User: The target is a phage structural component.

Target sequence: MTEDDISPLLEHLAGGQVYPYVAPLTSNGEPSLTPPWVVFSIISDVSSDVLCGQAESRVSVQIDVYSLDIIEARTIRDMALQAVMPLNPANVSKIPGYEPENRYYRASLEFQVVA

Starting minibinder sequence: SERLRREFRRKMYAVQRRPTPELVREALAVLERLIEEAAANPGLYRAYRDYREFYEQLLARLEAL

Here is the predicted structure of the unmutated complex.
Amino acid sequence: MTEDDISPLLEHLAGGQVYPYVAPLTSNGEPSLTPPWVVFSIISDVSSDVLCGQAESRVSVQIDVYSLDIIEARTIRDMALQAVMPLNPANVSKIPGYEPENRYYRASLEFQVVA
Amino acid sequence: SERLRREFRRKMYAVQRRPTPELVREALAVLERLIEEAAANPGLYRAYRDYREFYEQLLARLEAL
């Protein structure tokens, strides 16, 4: 699984402001982006070999939605969950967050895909 | 390529920590290759073009100092 498998599912969110790993933001906290935006990350591909000869690969994916409006952030996160259903996500976690210095709300989604 | 994607990610972090014209030019060079590779993936293509626009503006600001 690579970014090519995830990006097409999410590209319609947040007006198309969807970025892998790092969003293009200024260092002084003034965004070059207008909220909302979405960041997605592939957090590892863990293969487990079993003595019975069955192997499975687990990929962890995290999706972070940023907005100045907490309801908007949560709404887009819920839309992201629906958008990734074709991947058959497992162990879905919804994680709230807040960036106090810039006052961005963060609504995060974490799940695993067995490949 | 995954190698170019990892290299660009490292360059992004380096620029965030200490933006210099040299680091920004290095990031832009890798980014041009990623844009060519992503031509068939509209979401990634758009993301990389957004990065390019951002880094070009940053470079212009750094060089004006």

Every structure and binding outcome here is a computed prediction, not a measurement. What does the binder change R46→Y do?

Advisor: R46→Y is predicted to be harmful. The arginine rests against the target's G16, whereas the tyrosine design has no reliable placement. A rigid ring may suit this loop less well than a flexible, charged chain. The starting design stays.

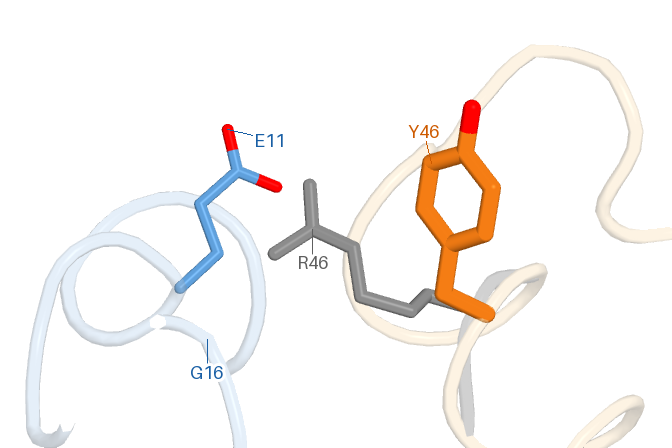
R46→Y, with the old side chain gray, the new one orange, and target E11 and G16 blue. Here and below, any dashes link polar atoms that lie close in one sampled model; a bond that most other predictions lack is treated as absent in the text.

User: What about M12→Q?

Advisor: M12→Q is predicted to be very helpful and gives the best design so far. Both side chains lie against target V22 from helix 1, while binder R61 gains packing and a salt bridge with target E30. The unchanged local contact leaves so large a gain unexplained.

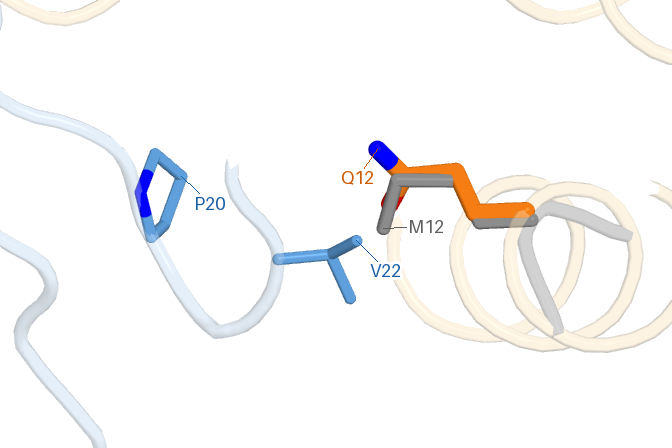
M12→Q beside target P20 and V22.

User: And N41→R?

Advisor: N41→R is predicted to be harmless, with no real gain, and is not kept. This loop position trades a hydrogen bond to target D4 for packing and a salt bridge. Binder R61 loses target E30, which may offset any benefit.

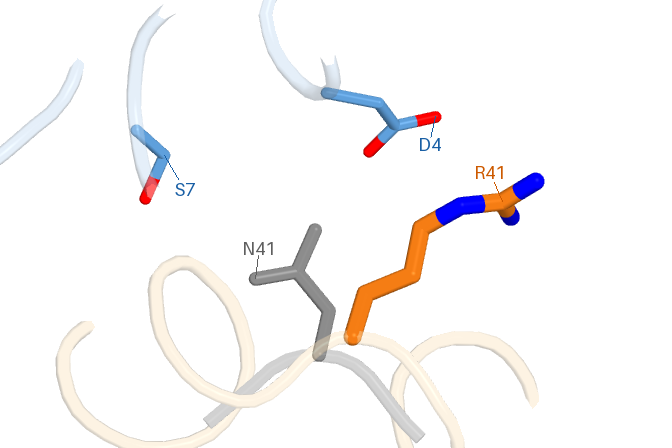
N41→R near target D4 and S7.

User: How does R5→D fare?

Advisor: The prediction for R5→D is very harmful. R5, in helix 1, forms salt bridges with target E3 and D4, and with aspartate no dependable complex emerges. An acid facing those acids probably turns attraction into repulsion.

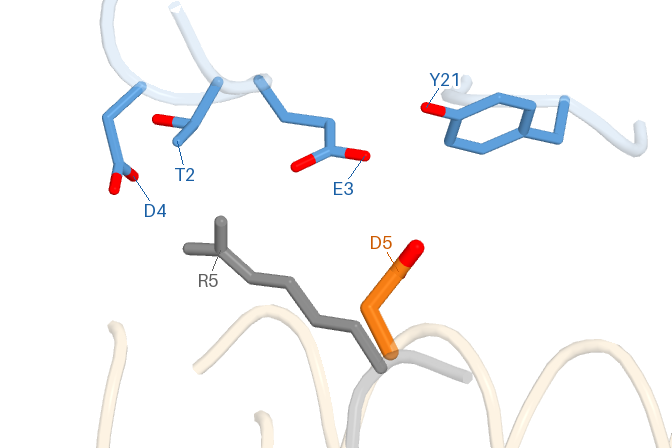
R5→D on the earlier pose, with target T2, E3, D4 and Y21.

User: What happens with K11→L/Y45→H?

Advisor: K11→L/Y45→H is predicted to be helpful, and both changes join the best design so far. Neither position, in helices 1 and 3 respectively, touches the target consistently before or after, and binder R61 loses target E30. The contacts do not explain the gain, and neither change can be credited alone.

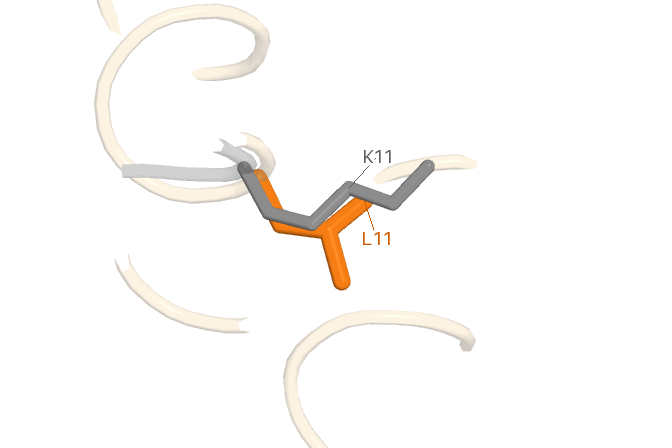
K11→L, with no target residue close enough to draw.

User: And E56→R?

Advisor: E56→R is predicted to be harmless but no improvement, so E56 stays. Neither side chain has a lasting target contact from this spot in helix 3, which probably explains why reversing the charge matters little.

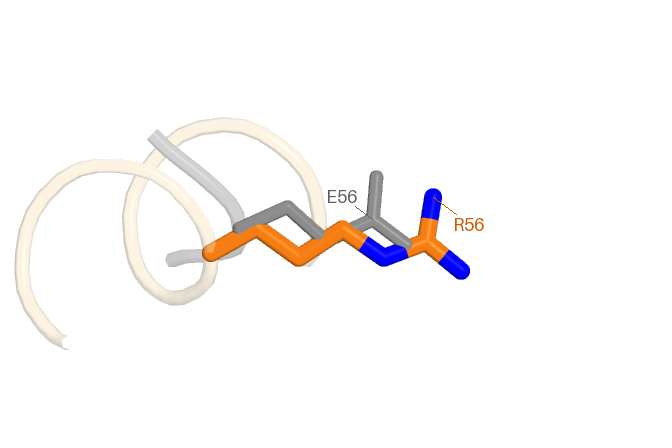
E56→R, with no target residue within drawing range.

User: What does F54→M do?

Advisor: F54→M is predicted to be very harmful. The phenylalanine in helix 3 sits against target P24 and S32. Methionine keeps only P24, and the binder docks differently. The broad, nonpolar ring may help set its orientation.

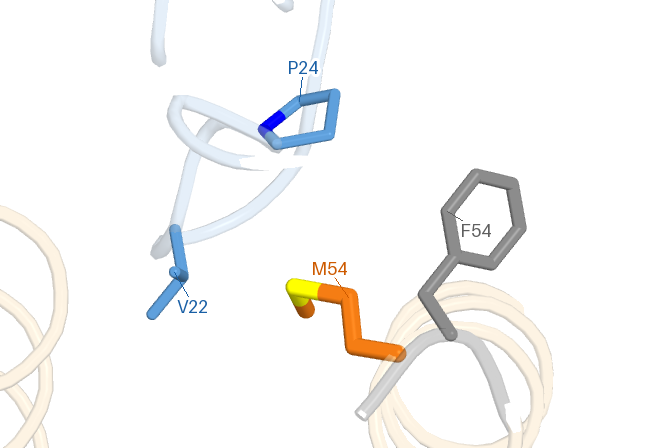
F54→M near target V22 and P24, with the old binder laid onto the new pose.

User: How about R9→Y/P42→H?

Advisor: Together, R9→Y/P42→H is predicted to be very harmful. In helix 1, Y9 retains arginine's packing against target Y21 and adds a hydrogen bond to target E3. Position 42, in helix 3, grazes target E11 either way. Elsewhere, binder N41 loses its hydrogen bond to target D4, and binder Y51 loses target A23. This design alone cannot separate the changes.

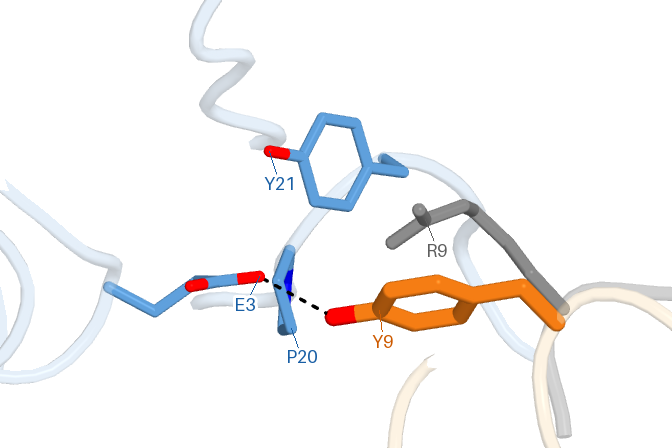
R9→Y with target E3, P20 and Y21.

User: And Q16→F/D50→Q?

Advisor: Q16→F/D50→Q is predicted to be very harmful, leaving the binder's placement uncertain. Q16, in helix 1, only brushes target L25, S27 and G29, while D50, in helix 3, packs against and hydrogen-bonds to target Y19. Disturbing that bond, crowding the target loop with a ring, or both could be responsible.

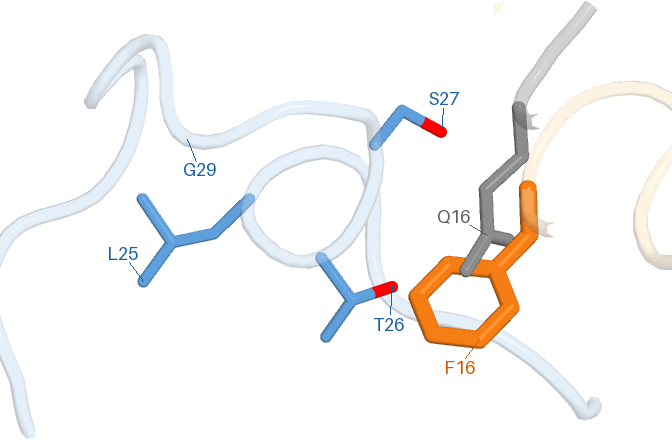
Q16→F beside target L25, T26, S27 and G29.

User: What comes of L44→K?

Advisor: A very harmful effect is predicted for L44→K. From helix 3, leucine nestles against target E3, D4, S7 and P20, with a backbone hydrogen bond to S7. Lysine yields no convincing complex despite the nearby acids, suggesting that fit matters more here than opposite charge.

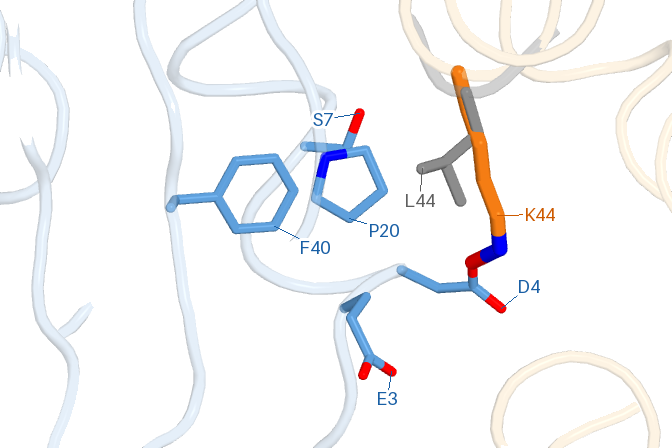
L44→K among target E3, D4, S7, P20 and F40.

User: What about P19→T/R46→Y?

Advisor: P19→T/R46→Y is predicted to be very harmful. Beforehand, the binder's loop residue P19 touches target S27 and R46 touches target G16; afterward, the docking is unreliable. R46→Y is harmful by itself in the starting design, so it probably contributes, though threonine may too.

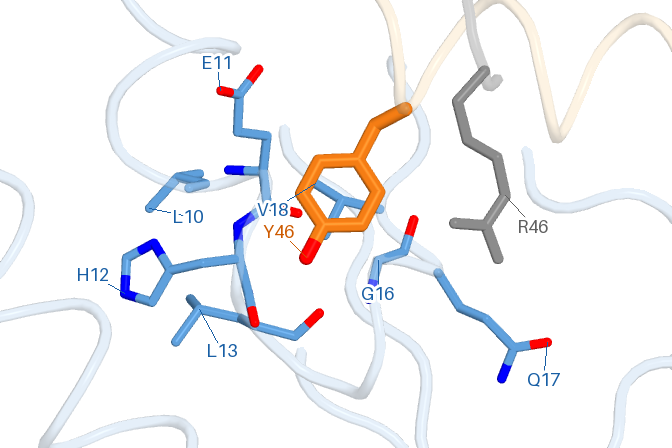
R46→Y on the earlier pose, near target E11, G16 and Q17.

User: And L44→Y?

Advisor: L44→Y is predicted to be very harmful. Leucine's packing around target S7 and P20 gives way to an uncertain arrangement, perhaps because the ring is too bulky for that space.

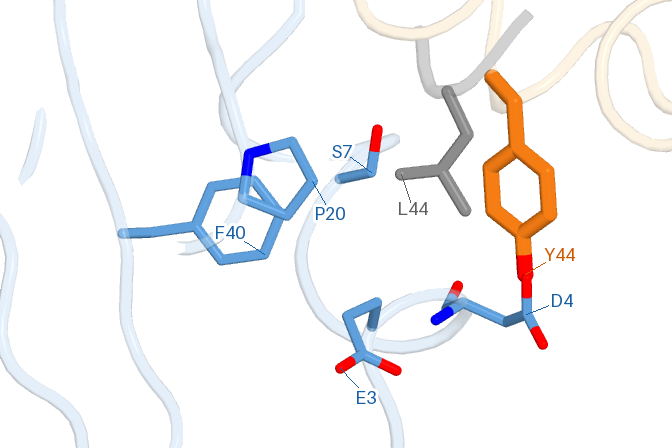
L44→Y on the earlier pose, with target E3, D4, S7 and P20.

User: How does P19→K do?

Advisor: P19→K is predicted to be harmless, leaving things about level, and is not adopted. Lysine gives up proline's contact with target S27, and binder Y51 loses target A23, so both contacts appear dispensable.

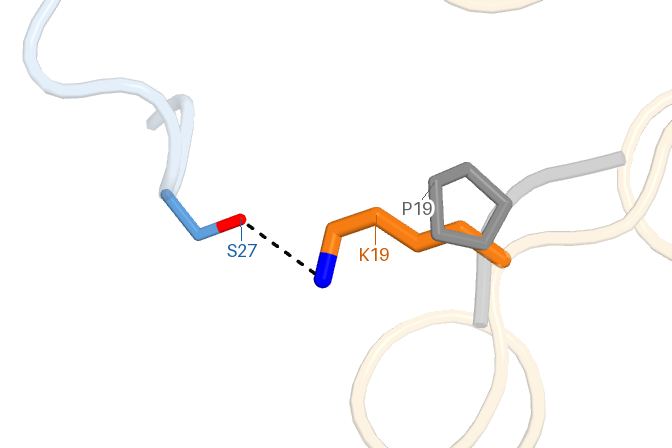
P19→K near target S27.

User: What about P42→H alone?

Advisor: By itself, P42→H is predicted to be harmless, without enough difference to keep it. Either residue just skims target E11. This points to R9→Y as the likely problem in their pairing, despite tyrosine's added hydrogen bond.

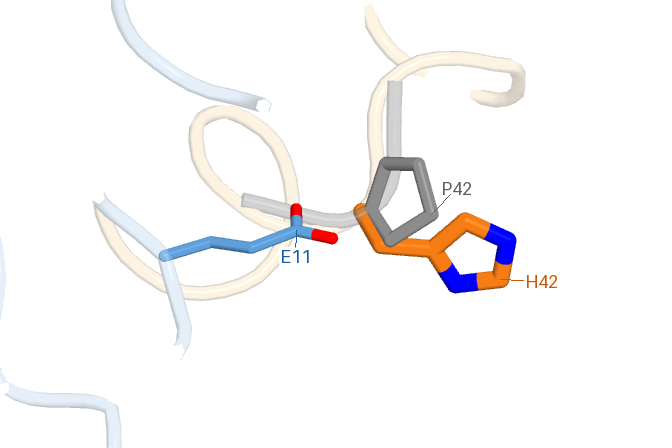
P42→H beside target E11.

User: And L44→R/Y51→F?

Advisor: L44→R/Y51→F is predicted to be very harmful, with no trustworthy docking. Y51, in helix 3, lies across target Y19, P20, V22, A23 and P24 and hydrogen-bonds to the backbone of P20 and V22. Phenylalanine lacks the hydroxyl for such bonds, while arginine puts a long, charged chain where leucine meets target S7 and P20. Either could account for the loss.

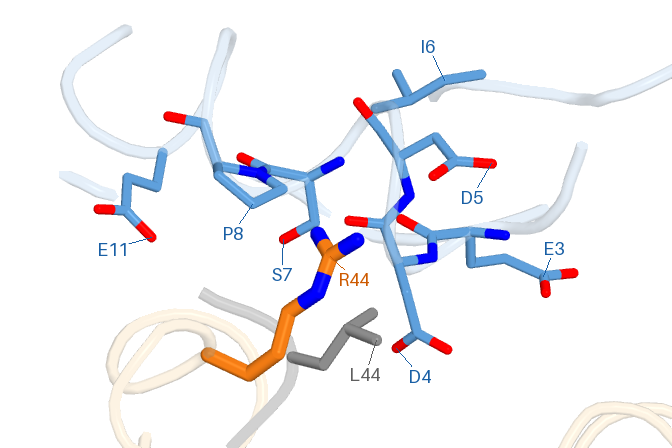
L44→R on the earlier pose, near target E3, D4, S7 and E11.

User: What does L44→S do?

Advisor: L44→S is also predicted to be very harmful, and the binder finds no clear position. Serine is probably too small and polar to replace leucine against target E3, D4, S7 and P20. With lysine and tyrosine, this suggests a need for a medium-sized nonpolar side chain.

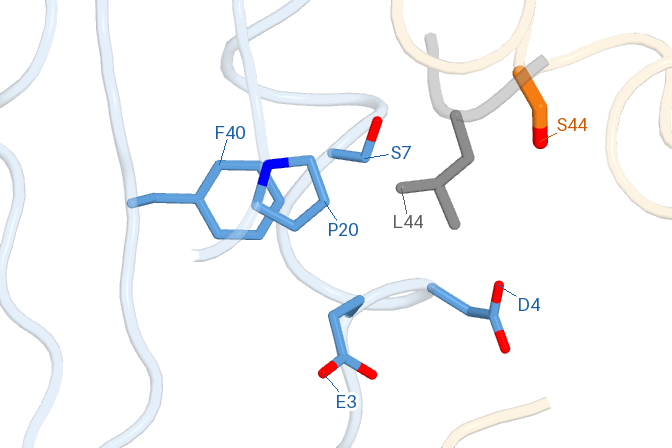
L44→S on the earlier pose, among target E3, D4, S7 and P20.

User: How about R5→Q/F54→H?

Advisor: For R5→Q/F54→H, the predicted effect is very harmful. Glutamine only grazes target E3 and D4, losing arginine's salt bridges. Histidine keeps target P24 and trades S32 for packing and a backbone hydrogen bond at L25. Binder N41 also loses its bond to target D4. The lost charge is a plausible cause, but neither change is isolated.

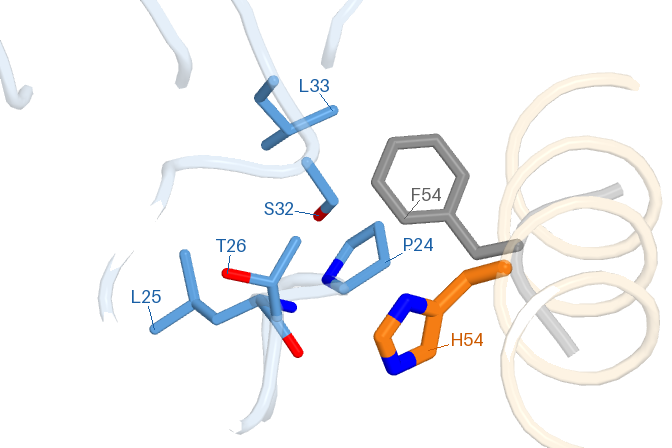
F54→H with target P24, L25, T26 and S32.

User: What does N41→R do in the best design so far?

Advisor: Here N41→R is predicted to be helpful, and it is kept. Arginine again replaces the hydrogen bond to target D4 with packing and a salt bridge, which plausibly suits this acidic patch. Binder L44 loses its packing with target D4 and P20 and its backbone bond to S7. Unlike the earlier attempt, this one starts with K11→L/Y45→H and has no bridge from R61 to target E30 to lose, so context may explain the difference.

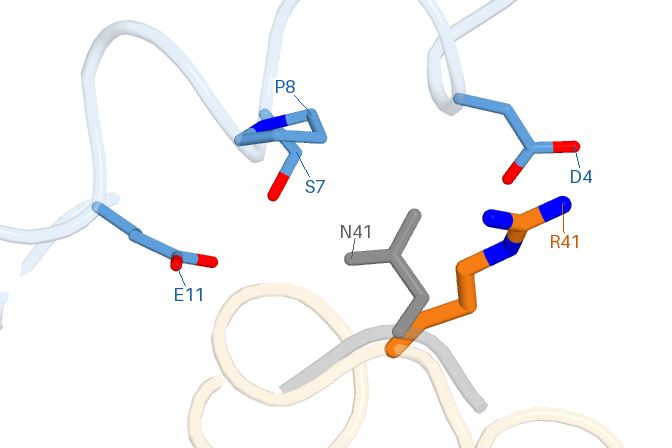
N41→R with target D4, S7, P8 and E11.

User: Which design is best overall?

Advisor: The one carrying K11→L/M12→Q/N41→R/Y45→H is predicted to be far better than the start, with a confidently modelled interface.

Final sequence: SERLRREFRRLQYAVQRRPTPELVREALAVLERLIEEAAARPGLHRAYRDYREFYEQLLARLEAL

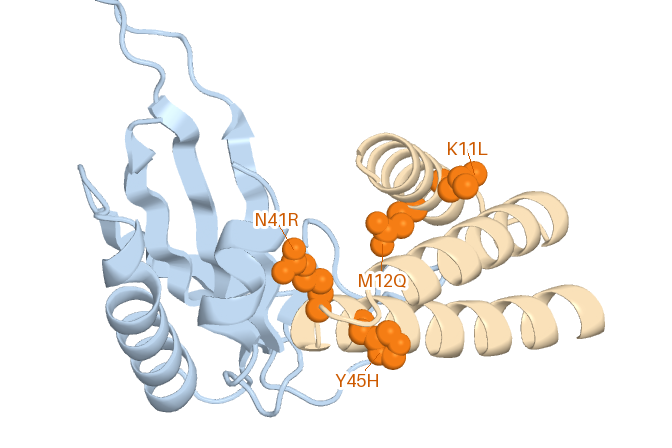
The final complex, with the target pale blue, the binder pale orange and side chains differing from the start as orange spheres.

User: What does this target want from a binder?

Advisor: The predictions favor arginines at binder positions 5, 9 and 41, facing the target's acidic E3 and D4 patch, with leucine at 44 against target E3 and S7. Along the target's stretch from Y19 to L25, they favor keeping binder Y51 for packing and backbone hydrogen bonds, D50 for its bond to target Y19, and a nonpolar ring at 54, though D50 and Y51 are changed only in pairs. Glutamine is preferred to methionine at 12, and arginine to tyrosine at 46.

They argue against an acid at binder position 5, charged, bulky or small polar residues at 44, methionine at 54, and probably tyrosine at 9. Binder positions 19, 42 and 56 tolerate the single changes tried, while L11 and H45 are favored together despite making no lasting contact with the target.